# A nanobody against a Paenibacillus phosphopantetheine-binding protein

An isoleucine stands in a loop of this phosphopantetheine-binding protein from Paenibacillus, with a methionine beside it and a phenylalanine on the next helix. What should a nanobody set against such a surface? All structures and outcomes here are computed rather than measured, so the predicted effects on binding may be mistaken.

Target sequence: MGNVEQIVLNSYRKVLEDSGRDTNVSLDVVIGRNTGLDSLGLVNLMVEIEEALDITLESVLIEIRQSIMLFELVPLVERALKESMS

Starting nanobody: QVQLVESGGGLVQAGDSLRLSCAASGLTFSPYAMGWFRQAPGREREFVASIRDDGTSSYGTDSVKGRFAISRDNAKNTMYLQMNSLKPEDTAVYYCAAVVRTSGGGAYRYWGQGTQVTVSS

This is the structural model for those sequences.
Amino acid sequence: MGNVEQIVLNSYRKVLEDSGRDTNVSLDVVIGRNTGLDSLGLVNLMVEIEEALDITLESVLIEIRQSIMLFELVPLVERALKESMS
Amino acid sequence: QVQLVESGGGLVQAGDSLRLSCAASGLTFSPYAMGWFRQAPGREREFVASIRDDGTSSYGTDSVKGRFAISRDNAKNTMYLQMNSLKPEDTAVYYCAAVVRTSGGGAYRYWGQGTQVTVSS
């Protein structure tokens, strides 16, 4: 599992832990209320990722908000991270 | 070349029902997930509903969940959105999306052209 994949997964686990949900999860998760990723959950996830990587996700925010599956965030975060290193 | 084609939109009155369809072609497998988004004039595109290849579904709001039902037919690579008790605030262009997972752990996202739903009072 790549560094960004692990960071997204760990960040998701933090969001779930803070909302009292089971943290035995993978990236094969549908984004939505049933998986702890309603509007607030998704914002909290982005904040955790931004803090973990010391980056902003603003350039990919629209695409994150349009994601269906959690694993779709990995290439988006990778793009934001690459942009921050230039 | 992957294509998503929406159909079933139209002009209806408040309280009516519509069924939207989205057919995917150009894929060797069913998409990992499919979903519906909508965009009203002057607003951002918003999530309506999604469904995984195993039938697991999700809805954007409680109002949508109580009135709309998403389903898919994996044999036809087609997704449906049954919209009941339509309200003027449901007026929007409805877009189909599909997610394909790659062997390298990545993903491709595909969008349809949209179908207009107009609900008059």

Numbering runs sequentially along each chain, not by an antibody scheme. In the starting model, the nanobody's CDRs and framework cover the target's I68, M69 and F71, bordered by polar D28, R33, R65, Q66 and E72. Every change is made in the nanobody, and each mutant is compared with the running best.

## A97K

Problem: What happens when A97K puts a long, positive side chain at the base of CDR3?

Solution: The mutant ranks far worse. The alanine only grazes the target's I68, and with lysine the complex cannot be modelled reliably. Perhaps the larger residue is hard to accommodate in this setting. The starting design remains the running best.

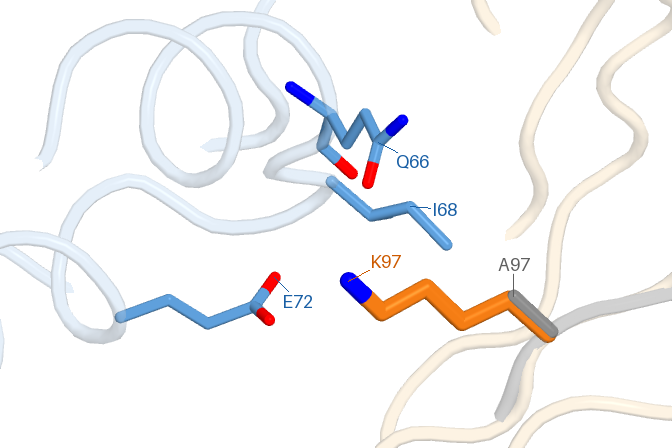
A97K laid onto the earlier pose near Q66, I68 and E72, with the old side chain gray, the new one orange and target residues blue. Dashes in these pictures mark polar contacts in a single prediction; the text goes by what most predictions agree on, which may be fewer bonds.

## D53W and A107S

Problem: How does the design fare with D53W in CDR2 and A107S in CDR3?

Solution: It ranks better, and both changes carry forward. Position 53 makes no lasting target contact as either aspartate or tryptophan. A107 rests against the target's F71 and E72, while serine keeps only F71. These contacts do not explain the gain, and neither change can take the credit alone.

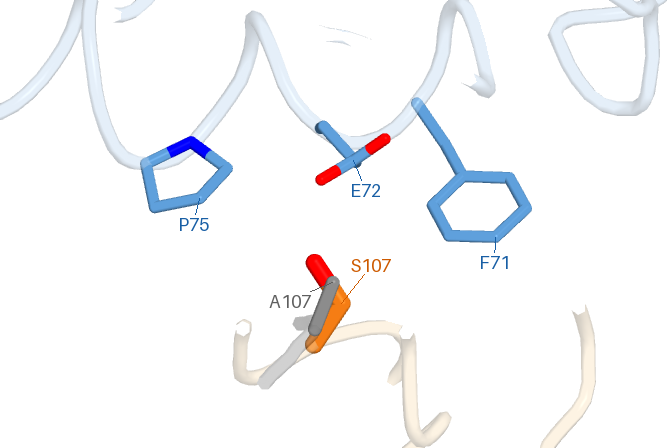
A107S beside the target's F71, E72 and P75.

## S50D and R52W

Problem: What follows when CDR2 takes an acid and an aromatic ring, through S50D and R52W?

Solution: The modelled interface deteriorates sharply, and the pair is dropped. Beforehand, S50 lies against the target's I68, while R52 hydrogen-bonds to the backbone of D28 and leans on V30 and M69. The mutant docks differently: D50 hydrogen-bonds to the target's S39, and W52 meets V43, M46, L61 and R65. A charge beside nonpolar I68, the loss of arginine, or both could disfavor the original pose.

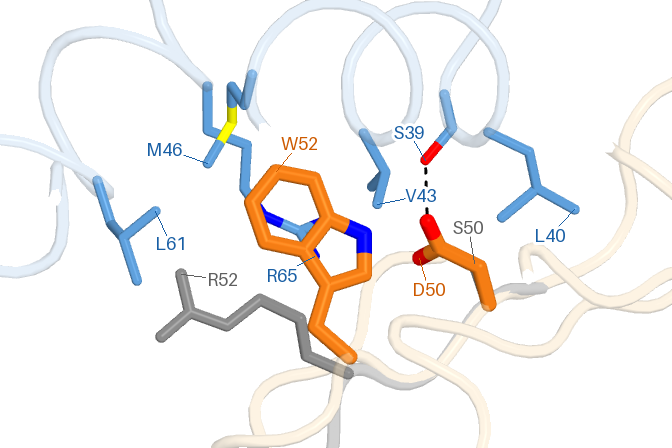
S50D and R52W with the old binder laid onto the new pose, near the target's S39, V43, M46, L61 and R65.

## A97K with W53 and S107

Problem: How does A97K fare now that the nanobody carries W53 and S107?

Solution: It ranks worse and is not kept. Where alanine has no stable contact, lysine hydrogen-bonds to the target's Q66 backbone, lies along I68 and forms a salt bridge with E72. But the nanobody's R109 already serves those partners. It now leaves I68 and gains a salt bridge to the target's E63, which suggests that the two positive residues compete for one spot.

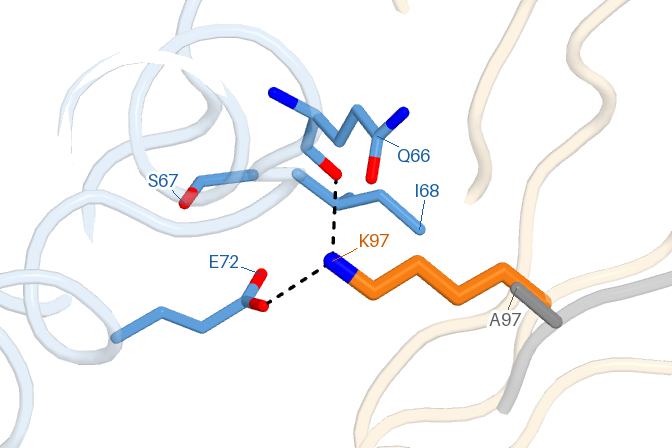
A97K beside the target's Q66, S67, I68 and E72.

## R109S

Problem: What does R109S do by shortening a CDR3 arginine to serine?

Solution: The modelled interface deteriorates, so arginine stays. Serine hydrogen-bonds to the target's E72 but gives up the salt bridge, the Q66 backbone bond and the I68 contact. The pose shifts: framework residues E44, R45 and F47 find new contacts, while the nanobody's A33 loses M69, F37 loses Q66 and E44 loses its salt bridge with R65. A long, positive side chain here seems to steady the pose.

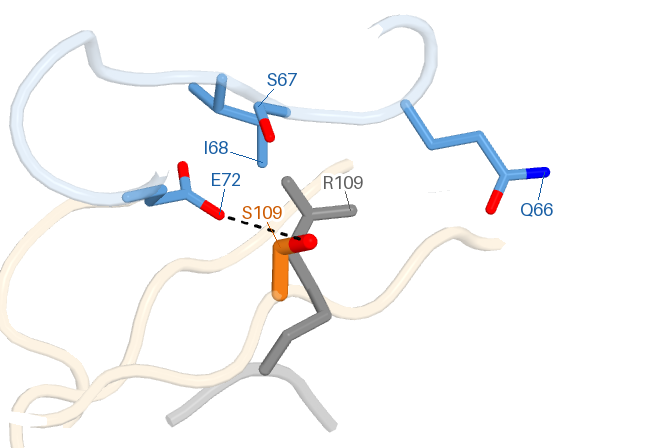
R109S beside the target's Q66, S67, I68 and E72.

## Y32M and A33V

Problem: What comes of changing two CDR1 neighbors with Y32M and A33V?

Solution: This mutant ranks far worse and is discarded. In the running best, Y32 sits against the target's M69 and F71, and A33 also touches M69. Afterwards, no dependable pose emerges. Flexible methionine may be a poor substitute for a flat ring beside F71, but this pair cannot tell us which change is responsible.

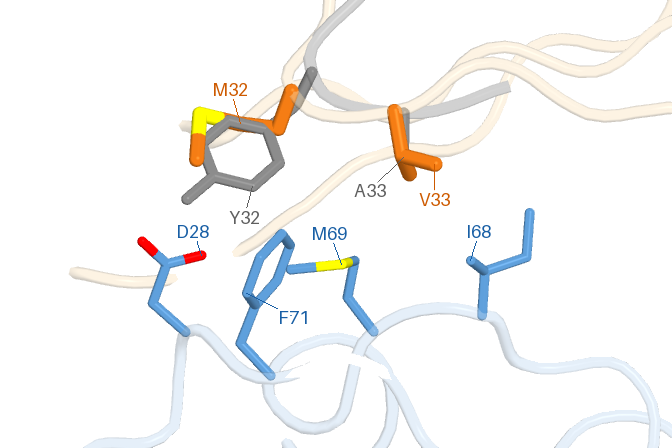
Y32M and A33V near the target's D28, I68, M69 and F71.

## R101M and R109I

Problem: How does CDR3 respond when R101M and R109I make two arginines nonpolar?

Solution: The ranking is far worse, and both arginines stay. R101 lies against the target's F71, and R109 engages Q66, I68 and E72, but the mutant has no trustworthy placement. Neither replacement can form a salt bridge or a side-chain hydrogen bond, which may matter at a site edged with acids. The separate effects are unresolved.

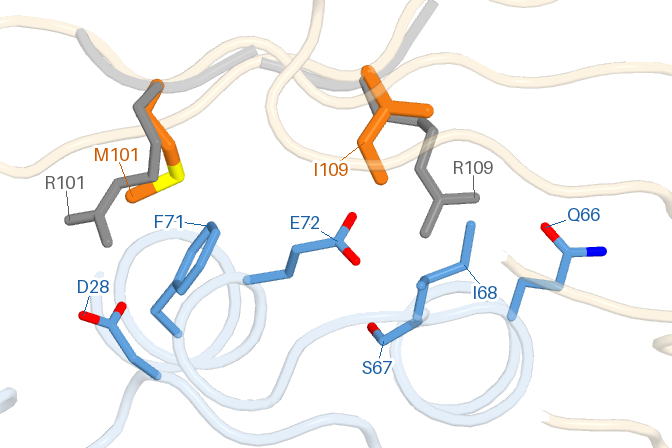
R101M and R109I laid onto the earlier pose near the target's D28, Q66, I68, F71 and E72.

## S107G

Problem: What is the effect of S107G, which removes a small CDR3 side chain altogether?

Solution: The design ranks worse, so serine is retained. Serine rests on the target's F71, whereas glycine merely brushes F71 and P75. The salt bridge from the nanobody's D62 to the target's R33 also disappears. A small side chain probably helps cover the ring, and glycine may loosen the loop.

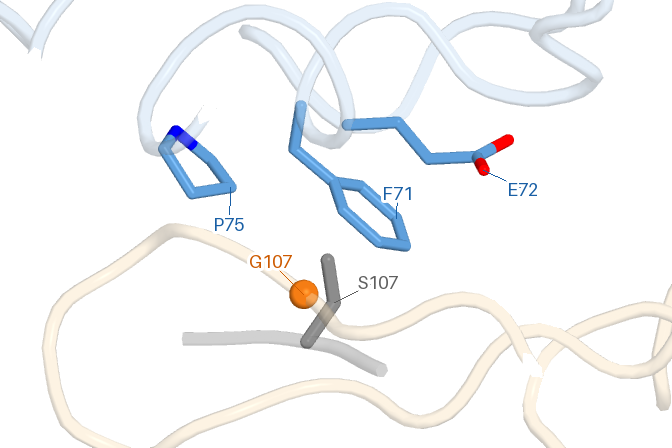
S107G beside the target's F71, E72 and P75.

## S58G

Problem: What about the same substitution in CDR2, S58G?

Solution: The ranking is essentially unchanged, and the running best keeps serine. S58 only skims the target's V30, I31 and G32, and glycine still skims V30. The nanobody's Y32 loses its M69 contact at no evident cost. Such light contacts at position 58 appear to contribute little.

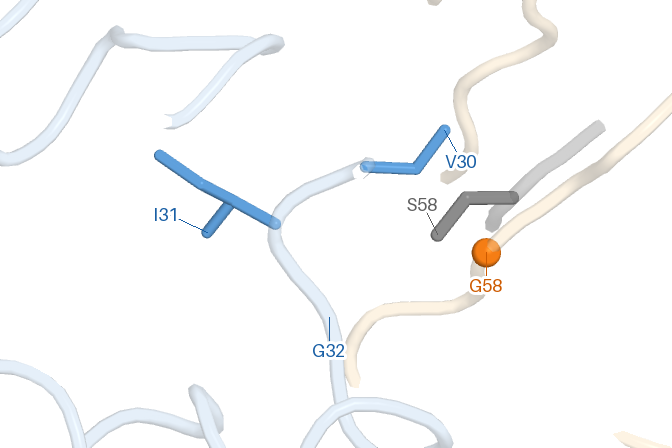
S58G near the target's V30, I31 and G32.

## R52S

Problem: What happens when R52S alone shortens the CDR2 arginine?

Solution: The modelled interface deteriorates, and the change is set aside. Arginine reaches the target's D28 backbone and lies across V30 and M69, while serine scarcely reaches V30. The nanobody's W111 also loses Q66. Arginine's long stem and hydrogen-bonding tip seem suited to this mixed patch, consistent with the earlier mutant containing R52W.

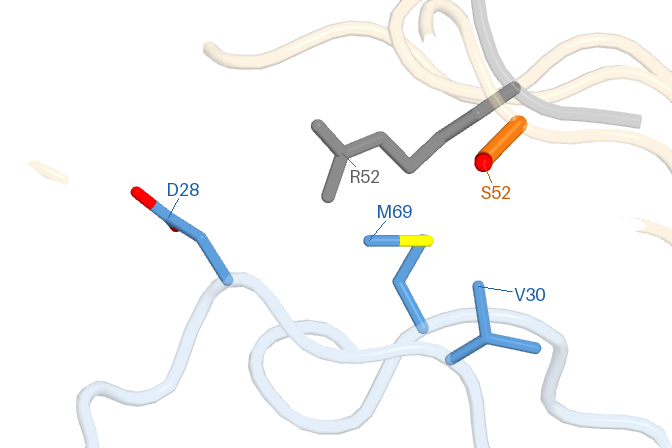
R52S near the target's D28, V30 and M69.

## A33V and A97K

Problem: What do A33V in CDR1 and A97K in CDR3 do together?

Solution: The modelled interface improves, and this becomes the running best. V33 keeps alanine's contact with the target's M69 and adds I68. K97 again engages the Q66 backbone, I68 and E72, which alanine does not hold. Meanwhile the nanobody's Y32 loses M69, and R52 loses V30 and M69.

A97K alone ranks worse on this same background, so valine makes the difference, perhaps by seating the nonpolar loop in a way that suits lysine. We cannot say whether A33V would help by itself.

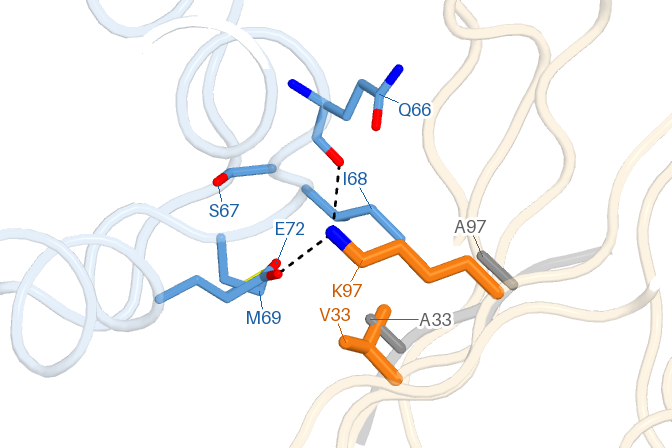
A33V and A97K beside the target's Q66, I68, M69 and E72.

## K97D

Problem: What does reversing the charge with K97D do?

Solution: The mutant ranks far worse, so lysine stays. Its contacts with the target's Q66, I68 and E72 give way to a complex too uncertain to interpret. Aspartate is short, cannot donate a side-chain hydrogen bond to the backbone, and would probably repel E72.

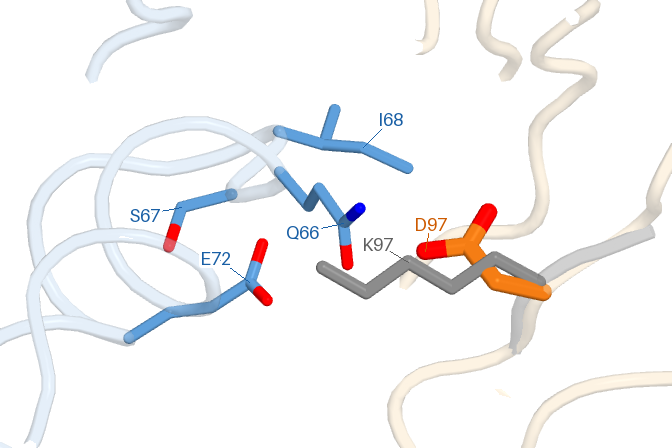
K97D laid onto the earlier pose near the target's Q66, S67, I68 and E72.

## M34F and R101F

Problem: How do two phenylalanines fare, M34F in CDR1 and R101F in CDR3?

Solution: The modelled interface deteriorates greatly, and neither is kept. Position 34 only grazes the target's I68 before and after, and F101 touches F71 as arginine does. Elsewhere, the nanobody's Y32 loses D28 and S107 loses F71. Either ring might disturb the neighboring loops, so retaining a contact with F71 is no guarantee of a good fit.

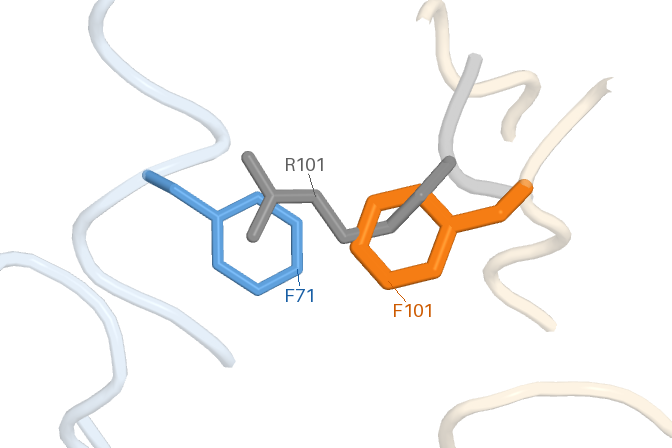
R101F beside the target's F71.

## R109S with V33 and K97

Problem: How does R109S fare in a nanobody carrying V33 and K97?

Solution: This time it ranks better and carries forward. Here R109 forms a salt bridge with the target's E63 and lies against E72 and L76. Serine just brushes E72, and the nanobody's V33 loses I68, so the gain comes despite lost contacts. A plausible reading is that K97 now does arginine's former job, and removing the second positive residue relieves crowding or repulsion.

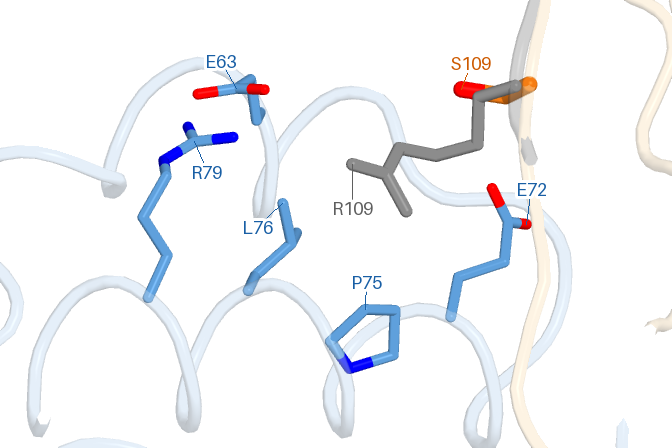
R109S near the target's E63, E72, P75, L76 and R79.

## R101L

Problem: What does R101L do as a single change in CDR3?

Solution: It ranks far worse and is rejected. Arginine lies against the target's F71, while the leucine mutant yields no reliable pose. Every mutant replacing R101 fares badly, and this one isolates the position. Arginine's flat, positive tip may suit the aromatic ring and nearby acids better than a nonpolar group does.

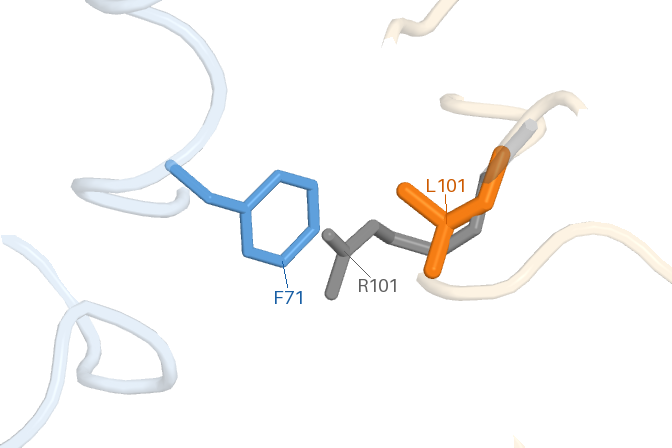
R101L laid onto the earlier pose beside the target's F71.

## G104S

Problem: What follows when G104S adds a small polar side chain to CDR3?

Solution: The ranking hardly moves, and glycine stays. Glycine makes a glancing contact with the target's E5, and serine makes no persistent one. The nanobody's V33 regains I68 without evident benefit. Position 104 appears peripheral.

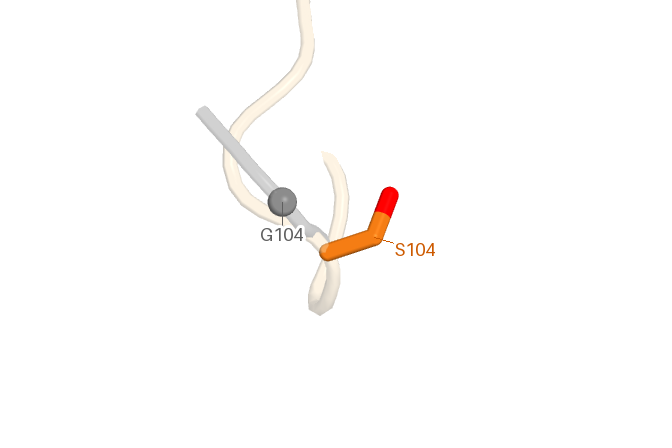
G104S, with no target residue close enough to be drawn.

## What this target wants

The best design overall carries A33V, D53W, A97K, A107S and R109S. It ranks far better than the start, and its interface is predicted with confidence.

Final nanobody: QVQLVESGGGLVQAGDSLRLSCAASGLTFSPYVMGWFRQAPGREREFVASIRWDGTSSYGTDSVKGRFAISRDNAKNTMYLQMNSLKPEDTAVYYCKAVVRTSGGGSYSYWGQGTQVTVSS

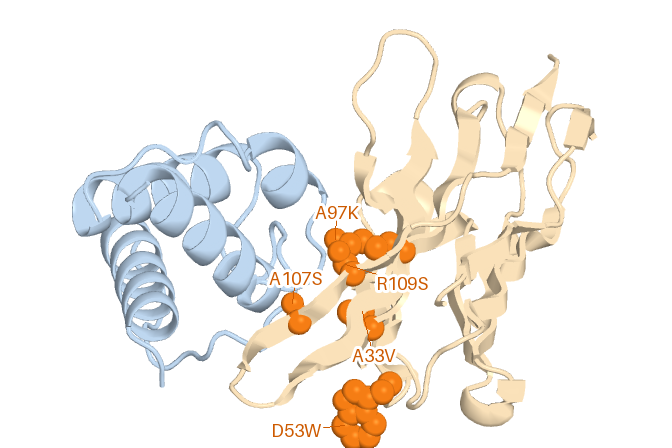
The whole final complex, with the target pale blue, the binder pale orange and side chains that differ from the start as orange spheres.

The predictions favor covering the target's I68 and M69 with uncharged side chains: the nanobody's F37, F47 and S50 on I68, and V33 on M69. Around the target's F71 they favor Y32, V99, a small side chain at 107 and especially arginine at 101.

At the polar rim, they favor one long, positive residue reaching the target's Q66 backbone and E72, best supplied by K97 together with V33 and a short serine at 109. The nanobody's R52 forms a salt bridge with the target's D28, to which Y32 also hydrogen-bonds. Its D62 pairs with the target's R33, while F37 and W111 flank Q66.

The predictions disfavor an acid at 97, nonpolar replacements at 101, serine at 52 and glycine at 107, while the small swaps at 58 and 104 matter little. Above all, they favor judging neighbors together, since both A97K and R109S rank worse in one setting and better in another.